The nanobody in this run covered a patch of a GFA family protein from Pseudomonadota, made of several strands, neighbouring loops and a short helix near the end of the chain.

Target sequence: MRYMGGCHCGNIEIEIDGELTAALSCNCSICSKKGALLWAVPHDRLKVRAVEEPARYLFNNHVIVHRFCAKCGMHPYGEDAAEQPGRSAYVNIRCLEEVDLASVPRVEFDGRSIL

Starting nanobody: EVQLVESGGGLVQAGESLRLSCAASGSIDEYAIGGWYRQPPGKQREGVAAILYTGSAYYAESVKGRFAISKANAKNTVYLQMNSLRPEDTAVYYCKVDDTGPDYWGQGTQVTVSS

Folding the sequences together gives this model.
């Protein structure tokens, strides 16, 4: 199934091909502040188009790049920093069109203990 | 109902390696997160490593570069390769599977590293 989304101002558009059956709820310090519900997908399933390149934030061990729109402040996705086989993207499903968030089951990820 | 069984623990000397296995019986969601935790003597349980269904792996700083988490989906099994073991790695190691339903924990396997 194909999903479309992006930031609020239209700068960042995302397209994901996959089946959204669960979302990750991470308890790490940045995820607890932004309230993201993350859909982990193989990175090649995510297409990003932007007028201005999405801004980057890395913290702690610099393993995950958090991507956001510098114009409107929304965080549509993140990605593993290392470009290796098995690289993941982390789609913020709050930024997807036509997703009933209440209907998506959640898997707790203990990022505080491991990231 | 899912049961997790750890194996591969034991007594080794510092600098040696061990490989822990965690075999799951029953049905696990394809989005489940595999993880390893440990409880050192007299201390609280702490996170060691996690692996997402996408193959992305994450590690606590104290084990990064020495431990490697992996999985074999066909065998419904999560592994922890522990290299360059140190006395401070002595602990009971627990497998955990985070699912959209209840979390599942193994019974634990003892790892003892002597100097």
């Amino acid at each position: 199934m194909r999903y479309m989304g992006g930031c609020h101002c239209g700068n960042i558009e995302i397209e994901i091909d996959g089946e959204l059956t669960a979302a990750l709820s991470c308890n790490c310090s940045i995820c607890s502040k932004k309230g993201a519900l993350l859909w982990a997908v193989p990175h090649d399933r995510l297409k990003v188009r932007a007028v201005e390149e999405p801004a980057r934030y890395l913290f702690n061990n610099h393993v995950i790049v958090h991507r956001f729109c510098a114009k409107c402040g929304m965080h549509p996705y993140g990605e593993d920093a290392a470009e290796q086989p098995g690289r993941s993207a982390y789609v913020n499903i709050r930024c997807l069109e036509e997703v009933d968030l209440a209907s998506v089951p959640r898997v707790e990820f203990d990022g505080r203990s491991i990231l | 109902e899912v049961q997790l069984v750890e194996s591969g623990g034991g007594l080794v000397q510092a600098g040696e390696s061990l490989r822990l296995s965690c075999a799951a019986s029953g049905s696990i969601d394809e989005y489940a997160i595999g993880g390893w935790y440990r409880q050192p003597p007299g201390k609280q349980r702490e996170g060691v490593a996690a692996i997402l269904y996408t193959g992305s792996a994450y590690y606590a700083e104290s084990v990064k570069g020495r431990f490697a988490i992996s999985k074999a989906n066909a065998k419904n099994t999560v592994y922890l390769q522990m290299n360059s073991l140190r006395p401070e790695d002595t602990a009971v190691y627990y497998c955990k599977v985070d699912d959209t339903g209840p979390d599942y924990w193994g019974q634990g396997t003892q790892v003892t590293v002597s100097s």

On the target, the nonpolar L24, A40, V63, I64, V107, F109 and I114 lay among the polar T21, D80, S88, Y90, E108 and D110. All three binder CDRs reached this surface, as did framework Y37. Numbering is sequential along each chain and follows no antibody scheme.

Every structure and binding verdict here came from computation, with no experiment behind it. Each trial edited the parent sequence, meaning the best design up to that point.

## Trial 1: L52F+S56D

In the binder's CDR2, L52 rested against target Y90, while S56 hydrogen-bonded to target D80, S88 and the backbone of G86. At first pass, L52F+S56D seemed to hurt predicted binding, and it was dropped. No reliable pose emerged. An aspartate beside D80 could have been repelled, though the bulkier phenylalanine may also have contributed.

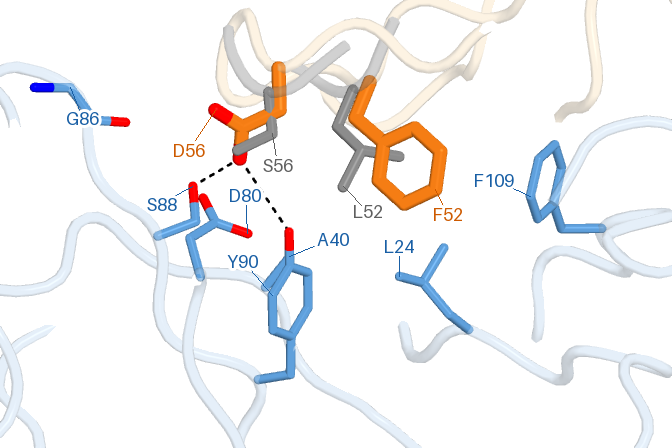
L52F+S56D near target D80, S88 and Y90, with old side chains gray, new ones orange and target residues blue. Here and below, any dashes link polar atoms that lie close in one sampled model; the text goes by what most predictions agree on, which may be fewer bonds.

## Trial 2: Y53H+P102D

Binder Y53 in CDR2 lay against target A40 and hydrogen-bonded to its backbone, while P102 in CDR3 had no steady contact. In a word, the prediction was better, and both edits entered the parent sequence. H53 kept the tyrosine's interactions, D102 stayed clear of the target, and binder Y31 lost a hydrogen bond to the backbone of target E19. These contacts did not explain the gain.

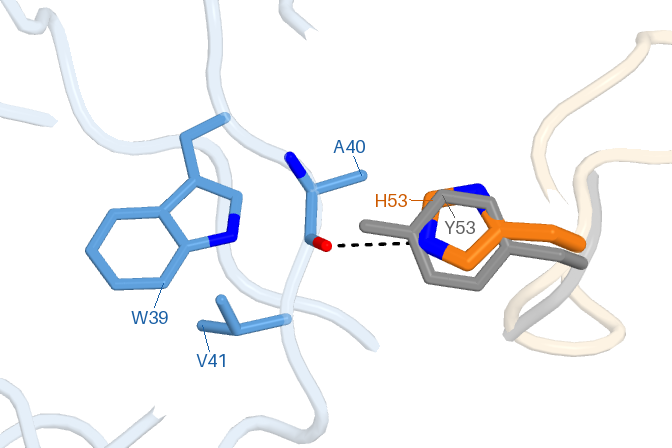
Y53H beside target W39, A40 and V41.

## Trial 3: I33D+K96H

Binder I33 in CDR1 nestled against target L24, V107 and F109, and K96 in CDR3 grazed target D110. With I33D+K96H, the binder's predicted hold loosened sharply, so the pair was discarded. The variant could not be placed with confidence. Burying a carboxylate among nonpolar side chains was probably costly, and losing the positive charge near D110 may have added to that.

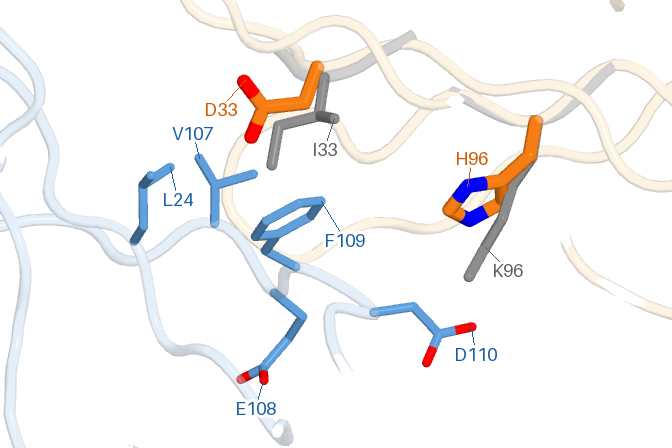
I33D+K96H laid onto the parent's pose, near target L24, V107, F109 and D110.

## Trial 4: Y59K+T100D

Binder Y59 in CDR2 brushed target N61 and I114, and T100 in CDR3 leaned on target P105 and V107. The edited complex was predicted to form far less readily, and the parent sequence stood. No dependable pose was found. Aspartate seemed a poor match for the nonpolar neighbours of T100, but its effect could not be separated from the lysine's.

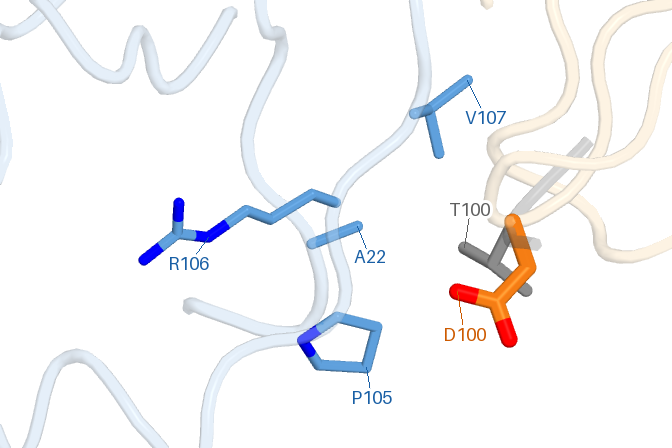
T100D near target P105, R106 and V107.

## Trial 5: H53W

Binder H53 touched target A40 and hydrogen-bonded to its backbone. H53W looked about neutral for predicted binding, so histidine stayed. Tryptophan preserved both interactions and also reached target L24. Tyrosine, histidine and tryptophan had all made the backbone bond, suggesting that this site accepted various rings with a hydrogen-bond donor and gained little from extra bulk.

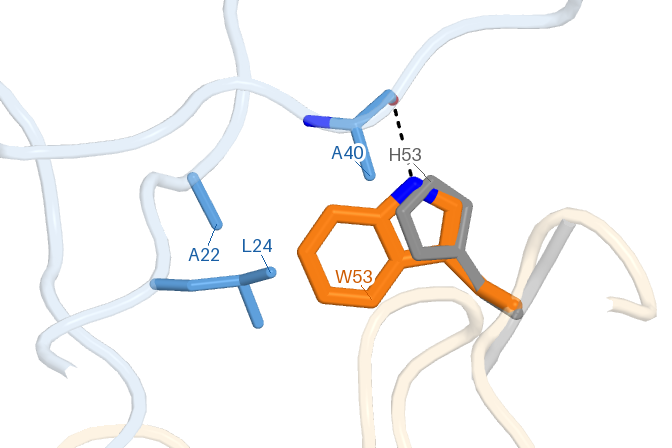
H53W beside target A22, L24 and A40.

## Trial 6: Y31D+Y58F

Binder Y31 in CDR1 lay against target T21 and A22. Y58 in CDR2 sat among target V63, I64 and L115 and hydrogen-bonded to D80 and Y90. The computed verdict, in a word, was better, and both edits were carried forward.

D31 hydrogen-bonded to T21 and still touched A22. F58 gave up the hydroxyl's bonds but kept its nonpolar neighbours and added target F109. Hydrogen bonds must repay the cost of shedding water, so a plain ring may have suited this pocket, although either edit could have supplied the gain.

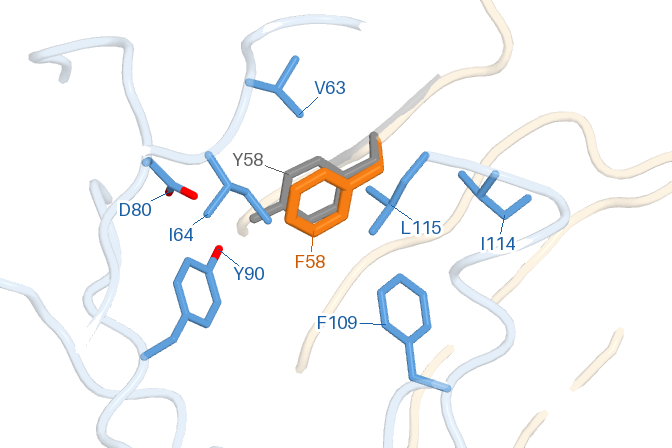
Y58F among target V63, I64, D80, Y90, F109 and L115.

## Trial 7: L52R

Binder L52 now rested against target L24 and Y90. With L52R, the modelled grip on the target loosened greatly, and leucine was retained. No trustworthy pose remained. This lone edit suggested that a long, charged side chain fitted badly in a space suited to a compact, nonpolar one.

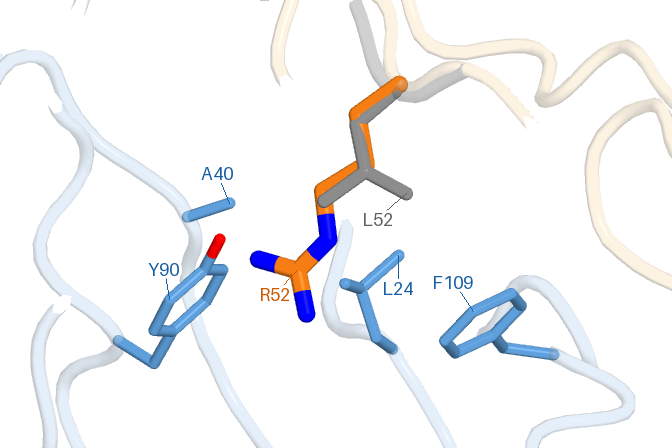
L52R laid onto the parent's pose, near target L24, A40, Y90 and F109.

## Trial 8: S56Q+F58I

Binder S56 hydrogen-bonded to target D80 and S88, and F58 filled the pocket formed by target V63, I64, F109 and L115. After S56Q+F58I, the complex was expected to form much less readily, and neither edit was kept. Its pose was uncertain. Glutamine may have been too long for the serine's site, or isoleucine unable to replace a flat ring.

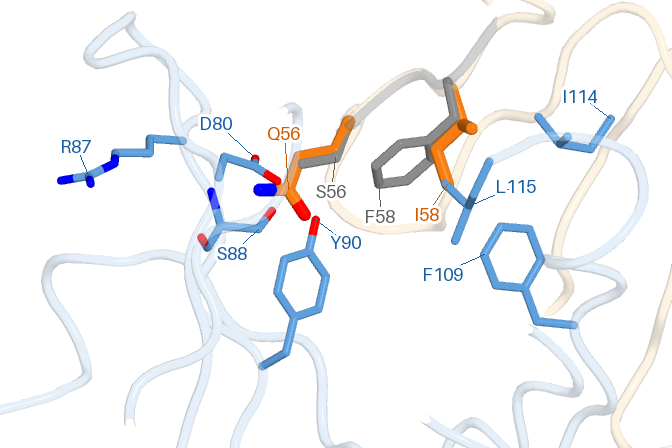
S56Q+F58I laid onto the parent's pose, near target D80, S88, F109 and L115.

## Trial 9: S56T+D98N

Binder S56 bonded to target D80 and S88, while D98 in CDR3 lay against target E108. These conservative edits appeared to hurt predicted binding badly and were set aside.

Yet T56 kept the serine's bonds, and N98 added contact with target V107 and a hydrogen bond to the E108 backbone. Elsewhere, binder Y37 gained packing against target D110, and binder T54 lost touch with target V41. The contacts did not account for so large a drop.

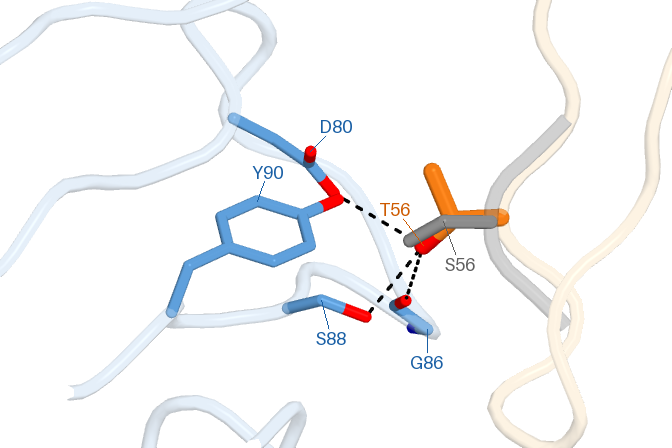
S56T beside target D80, G86, S88 and Y90.

## Trial 10: D98A

Binder D98 pressed against target E108, placing like charges close together. One word summed up the prediction for D98A: better. It joined the parent sequence, although alanine only grazed target V107 and E108. Relief of repulsion or crowding was a plausible reason. Asparagine had also removed the charge, but it was larger and had come paired with S56T.

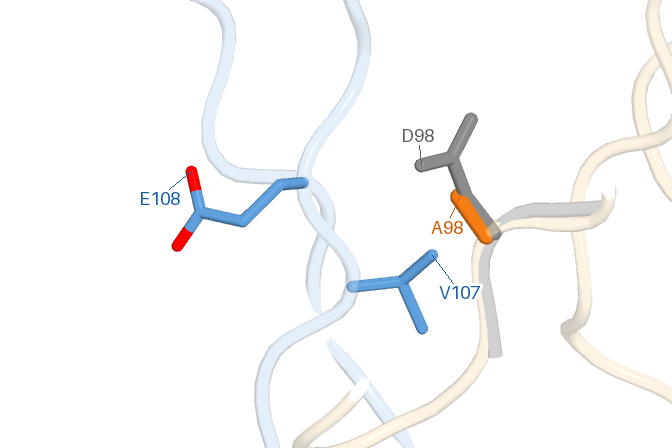
D98A beside target V107 and E108.

## Trial 11: D31E+T54N

Binder D31 hydrogen-bonded to target T21 and touched A22. T54 in CDR2 lay against target A40 and V41 and bonded to S88. With D31E+T54N, the predicted hold loosened, and the parent sequence was unchanged.

E31 matched the aspartate's contacts, whereas N54 kept only the bond to S88. Binder H53 lost its interactions with A40, and target Y90 traded contact with binder L52 for F58. Losing threonine's methyl group may have unsettled CDR2, though T54N was never tried alone.

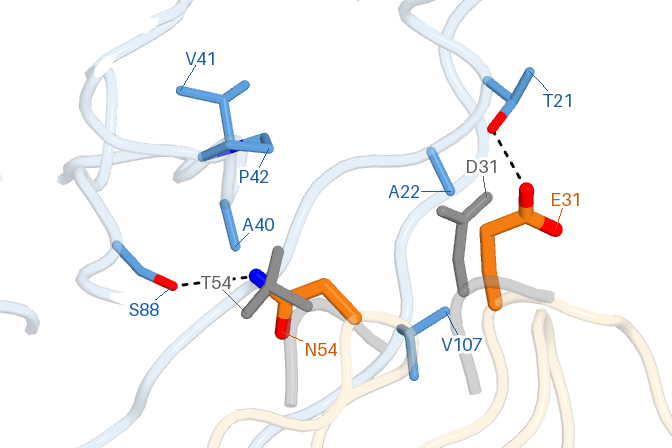
D31E+T54N near target T21, A22, A40, V41 and S88.

## Trial 12: S56K+F58T

Binder S56 still bonded to target D80 and S88, with F58 in the adjacent nonpolar pocket. With these edits the complex was computed to form far less readily, so both were rejected. No convincing pose was obtained. Lysine could in principle pair with D80 but may have lacked room, and threonine probably left the pocket underfilled.

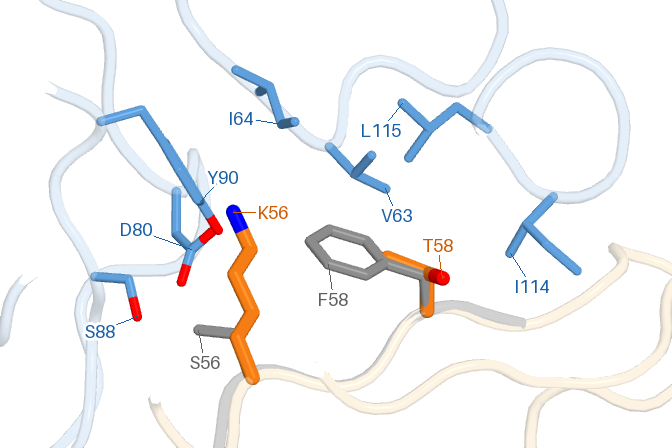
S56K+F58T laid onto the parent's pose, near target V63, I64, D80 and S88.

## Trial 13: A98V+D99E

In CDR3, binder A98 grazed target V107 and E108, and D99 grazed target R106 and V107. On a quick reading, the pair weakened predicted binding, and it went no further. V98 packed more closely against its neighbours, E99 remained peripheral, and binder T100 gained contact with R106. The added contact brought no net benefit, perhaps because larger side chains strained the loop.

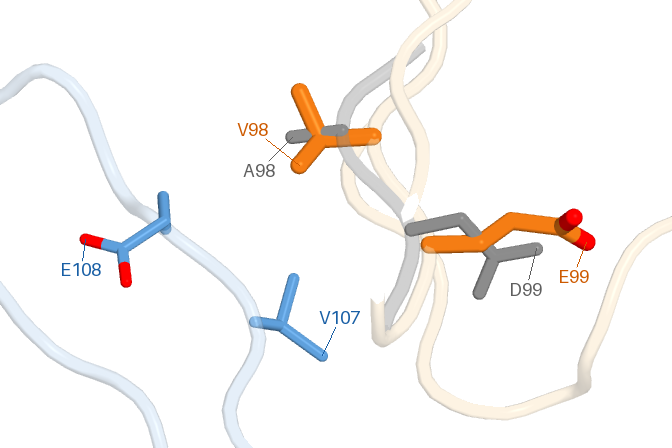
A98V+D99E beside target V107 and E108.

## Trial 14: S56V+F58L

Binder S56 offered its hydroxyl to target D80 and S88, and the F58 ring met target V63, I64, F109 and L115. The prediction can be put briefly: much worse. The parent sequence remained, and the variant had no well-defined pose. Valine could not make the serine's side-chain bonds, and leucine lacked the ring's shape, so either could have been responsible.

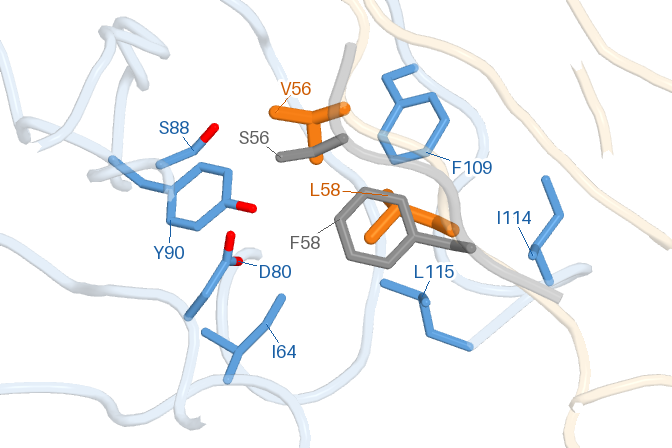
S56V+F58L near target I64, D80, S88, F109 and L115.

## Trial 15: A98K+D99K

Binder A98 lay lightly against target V107 and E108, and D99 against R106 and V107. With both changed to lysine, the predicted hold slackened markedly, and the edits were abandoned.

K98 did form a salt bridge with E108, and binder S56 gained a bond to target Y90, while K99 only skimmed V107. Exposed salt bridges often contribute little, and the added bulk, or a positive charge near target R106, may have outweighed this one.

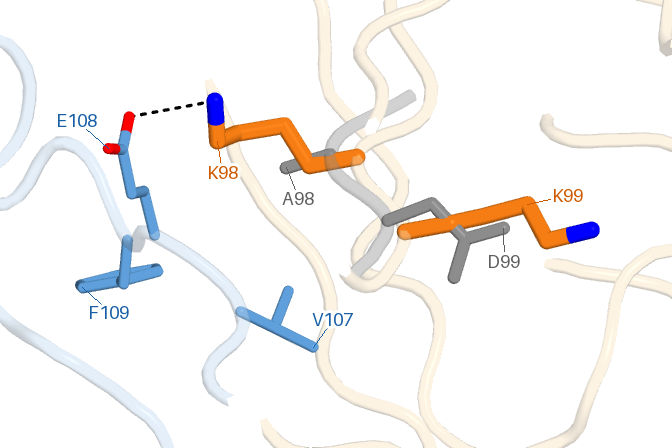
A98K+D99K beside target V107, E108 and F109.

## Trial 16: D31I+Y59V

Binder D31 bonded to target T21 and touched A22, while Y59 brushed target I114. The resulting complex was predicted to form less readily, and the pair was not adopted. I31 made no steady contact, V59 still brushed I114, and binder A32 picked up target V107. The lost bond to T21 was a possible cause, though Y59V may have mattered too.

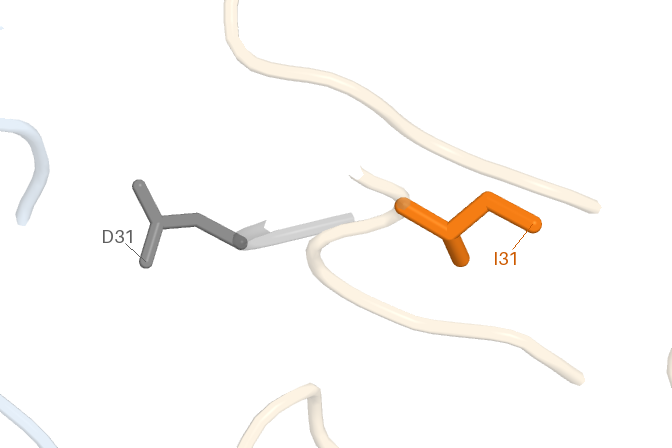
D31I with the earlier binder laid onto the new pose, and no target residue close enough to draw.

## Trial 17: A57T+G101N

Binder A57 in CDR2 had no steady contact, and G101 in CDR3 just reached target R106. At first look, A57T+G101N helped predicted binding, and both edits passed into the parent sequence. Neither new residue touched the target consistently, so contacts offered no explanation. An indirect effect on loop shape was conceivable.

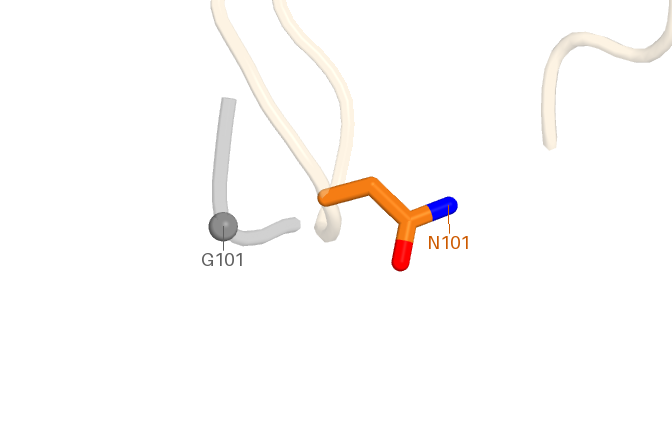
G101N, with no target residue close enough to draw.

## Trial 18: D31W+Y59K

Binder D31 retained its bond to target T21 and contact with A22, and Y59 skimmed target N61 and I114. In a word, the computed result was worse, and neither edit was taken up.

W31 kept the bond and packed against both T21 and A22, while K59 skimmed only I114. Binder A50 gained contact with I114, and binder S56 a bond to target Y90. The contacts left the decline unexplained, though every pair that replaced Y59 had fared poorly.

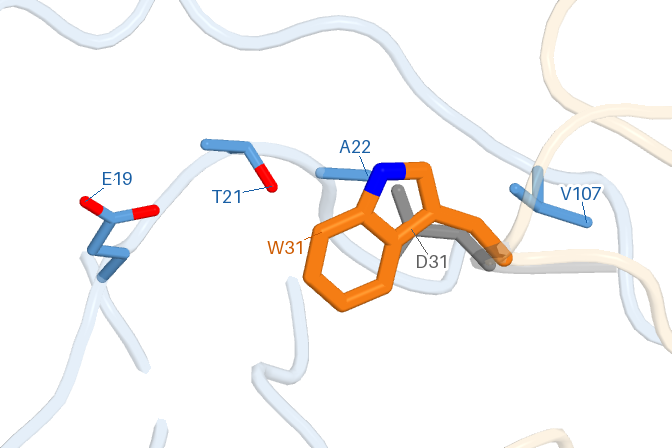
D31W near target E19, T21, A22 and V107.

## What the predictions favor

The best design came from trial 17 and carried Y31D+Y53H+A57T+Y58F+D98A+G101N+P102D. Its interface was modelled with confidence, and its predicted binding was far better than the starting nanobody's.

Final sequence: EVQLVESGGGLVQAGESLRLSCAASGSIDEDAIGGWYRQPPGKQREGVAAILHTGSTFYAESVKGRFAISKANAKNTVYLQMNSLRPEDTAVYYCKVADTNDDYWGQGTQVTVSS

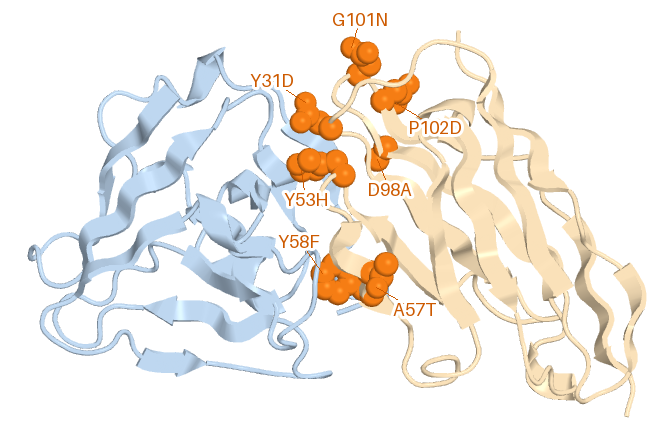
The whole final complex, with the target pale blue, the binder pale orange and side chains that differ from the start as orange spheres.

The predictions favored a nonpolar core, with binder I33 against target L24, V107 and F109, L52 against Y90 and F109, and an aromatic F58 among V63, I64, F109, I114 and L115. Around it they favored small hydroxyl side chains: binder S56 bonding to target D80 and S88, and T54 bonding to S88 while touching A40 and V41.

Toward the rim, the preferred design had a hydrogen-bonding ring at binder position 53 for the target A40 backbone, and aspartate at 31 for target T21. Binder Y37 bonded to target D110, T100 rested on target P105, and a small, uncharged A98 was favored beside target E108.

The predictions argued against charge at binder positions 33, 52 and 100, any tested replacement of S56, non-aromatic residues at 58, and bulk at 98. Of these warnings, only L52R was isolated, and the rest came from paired edits. Extra contacts, even a salt bridge, were no guarantee of better predicted binding.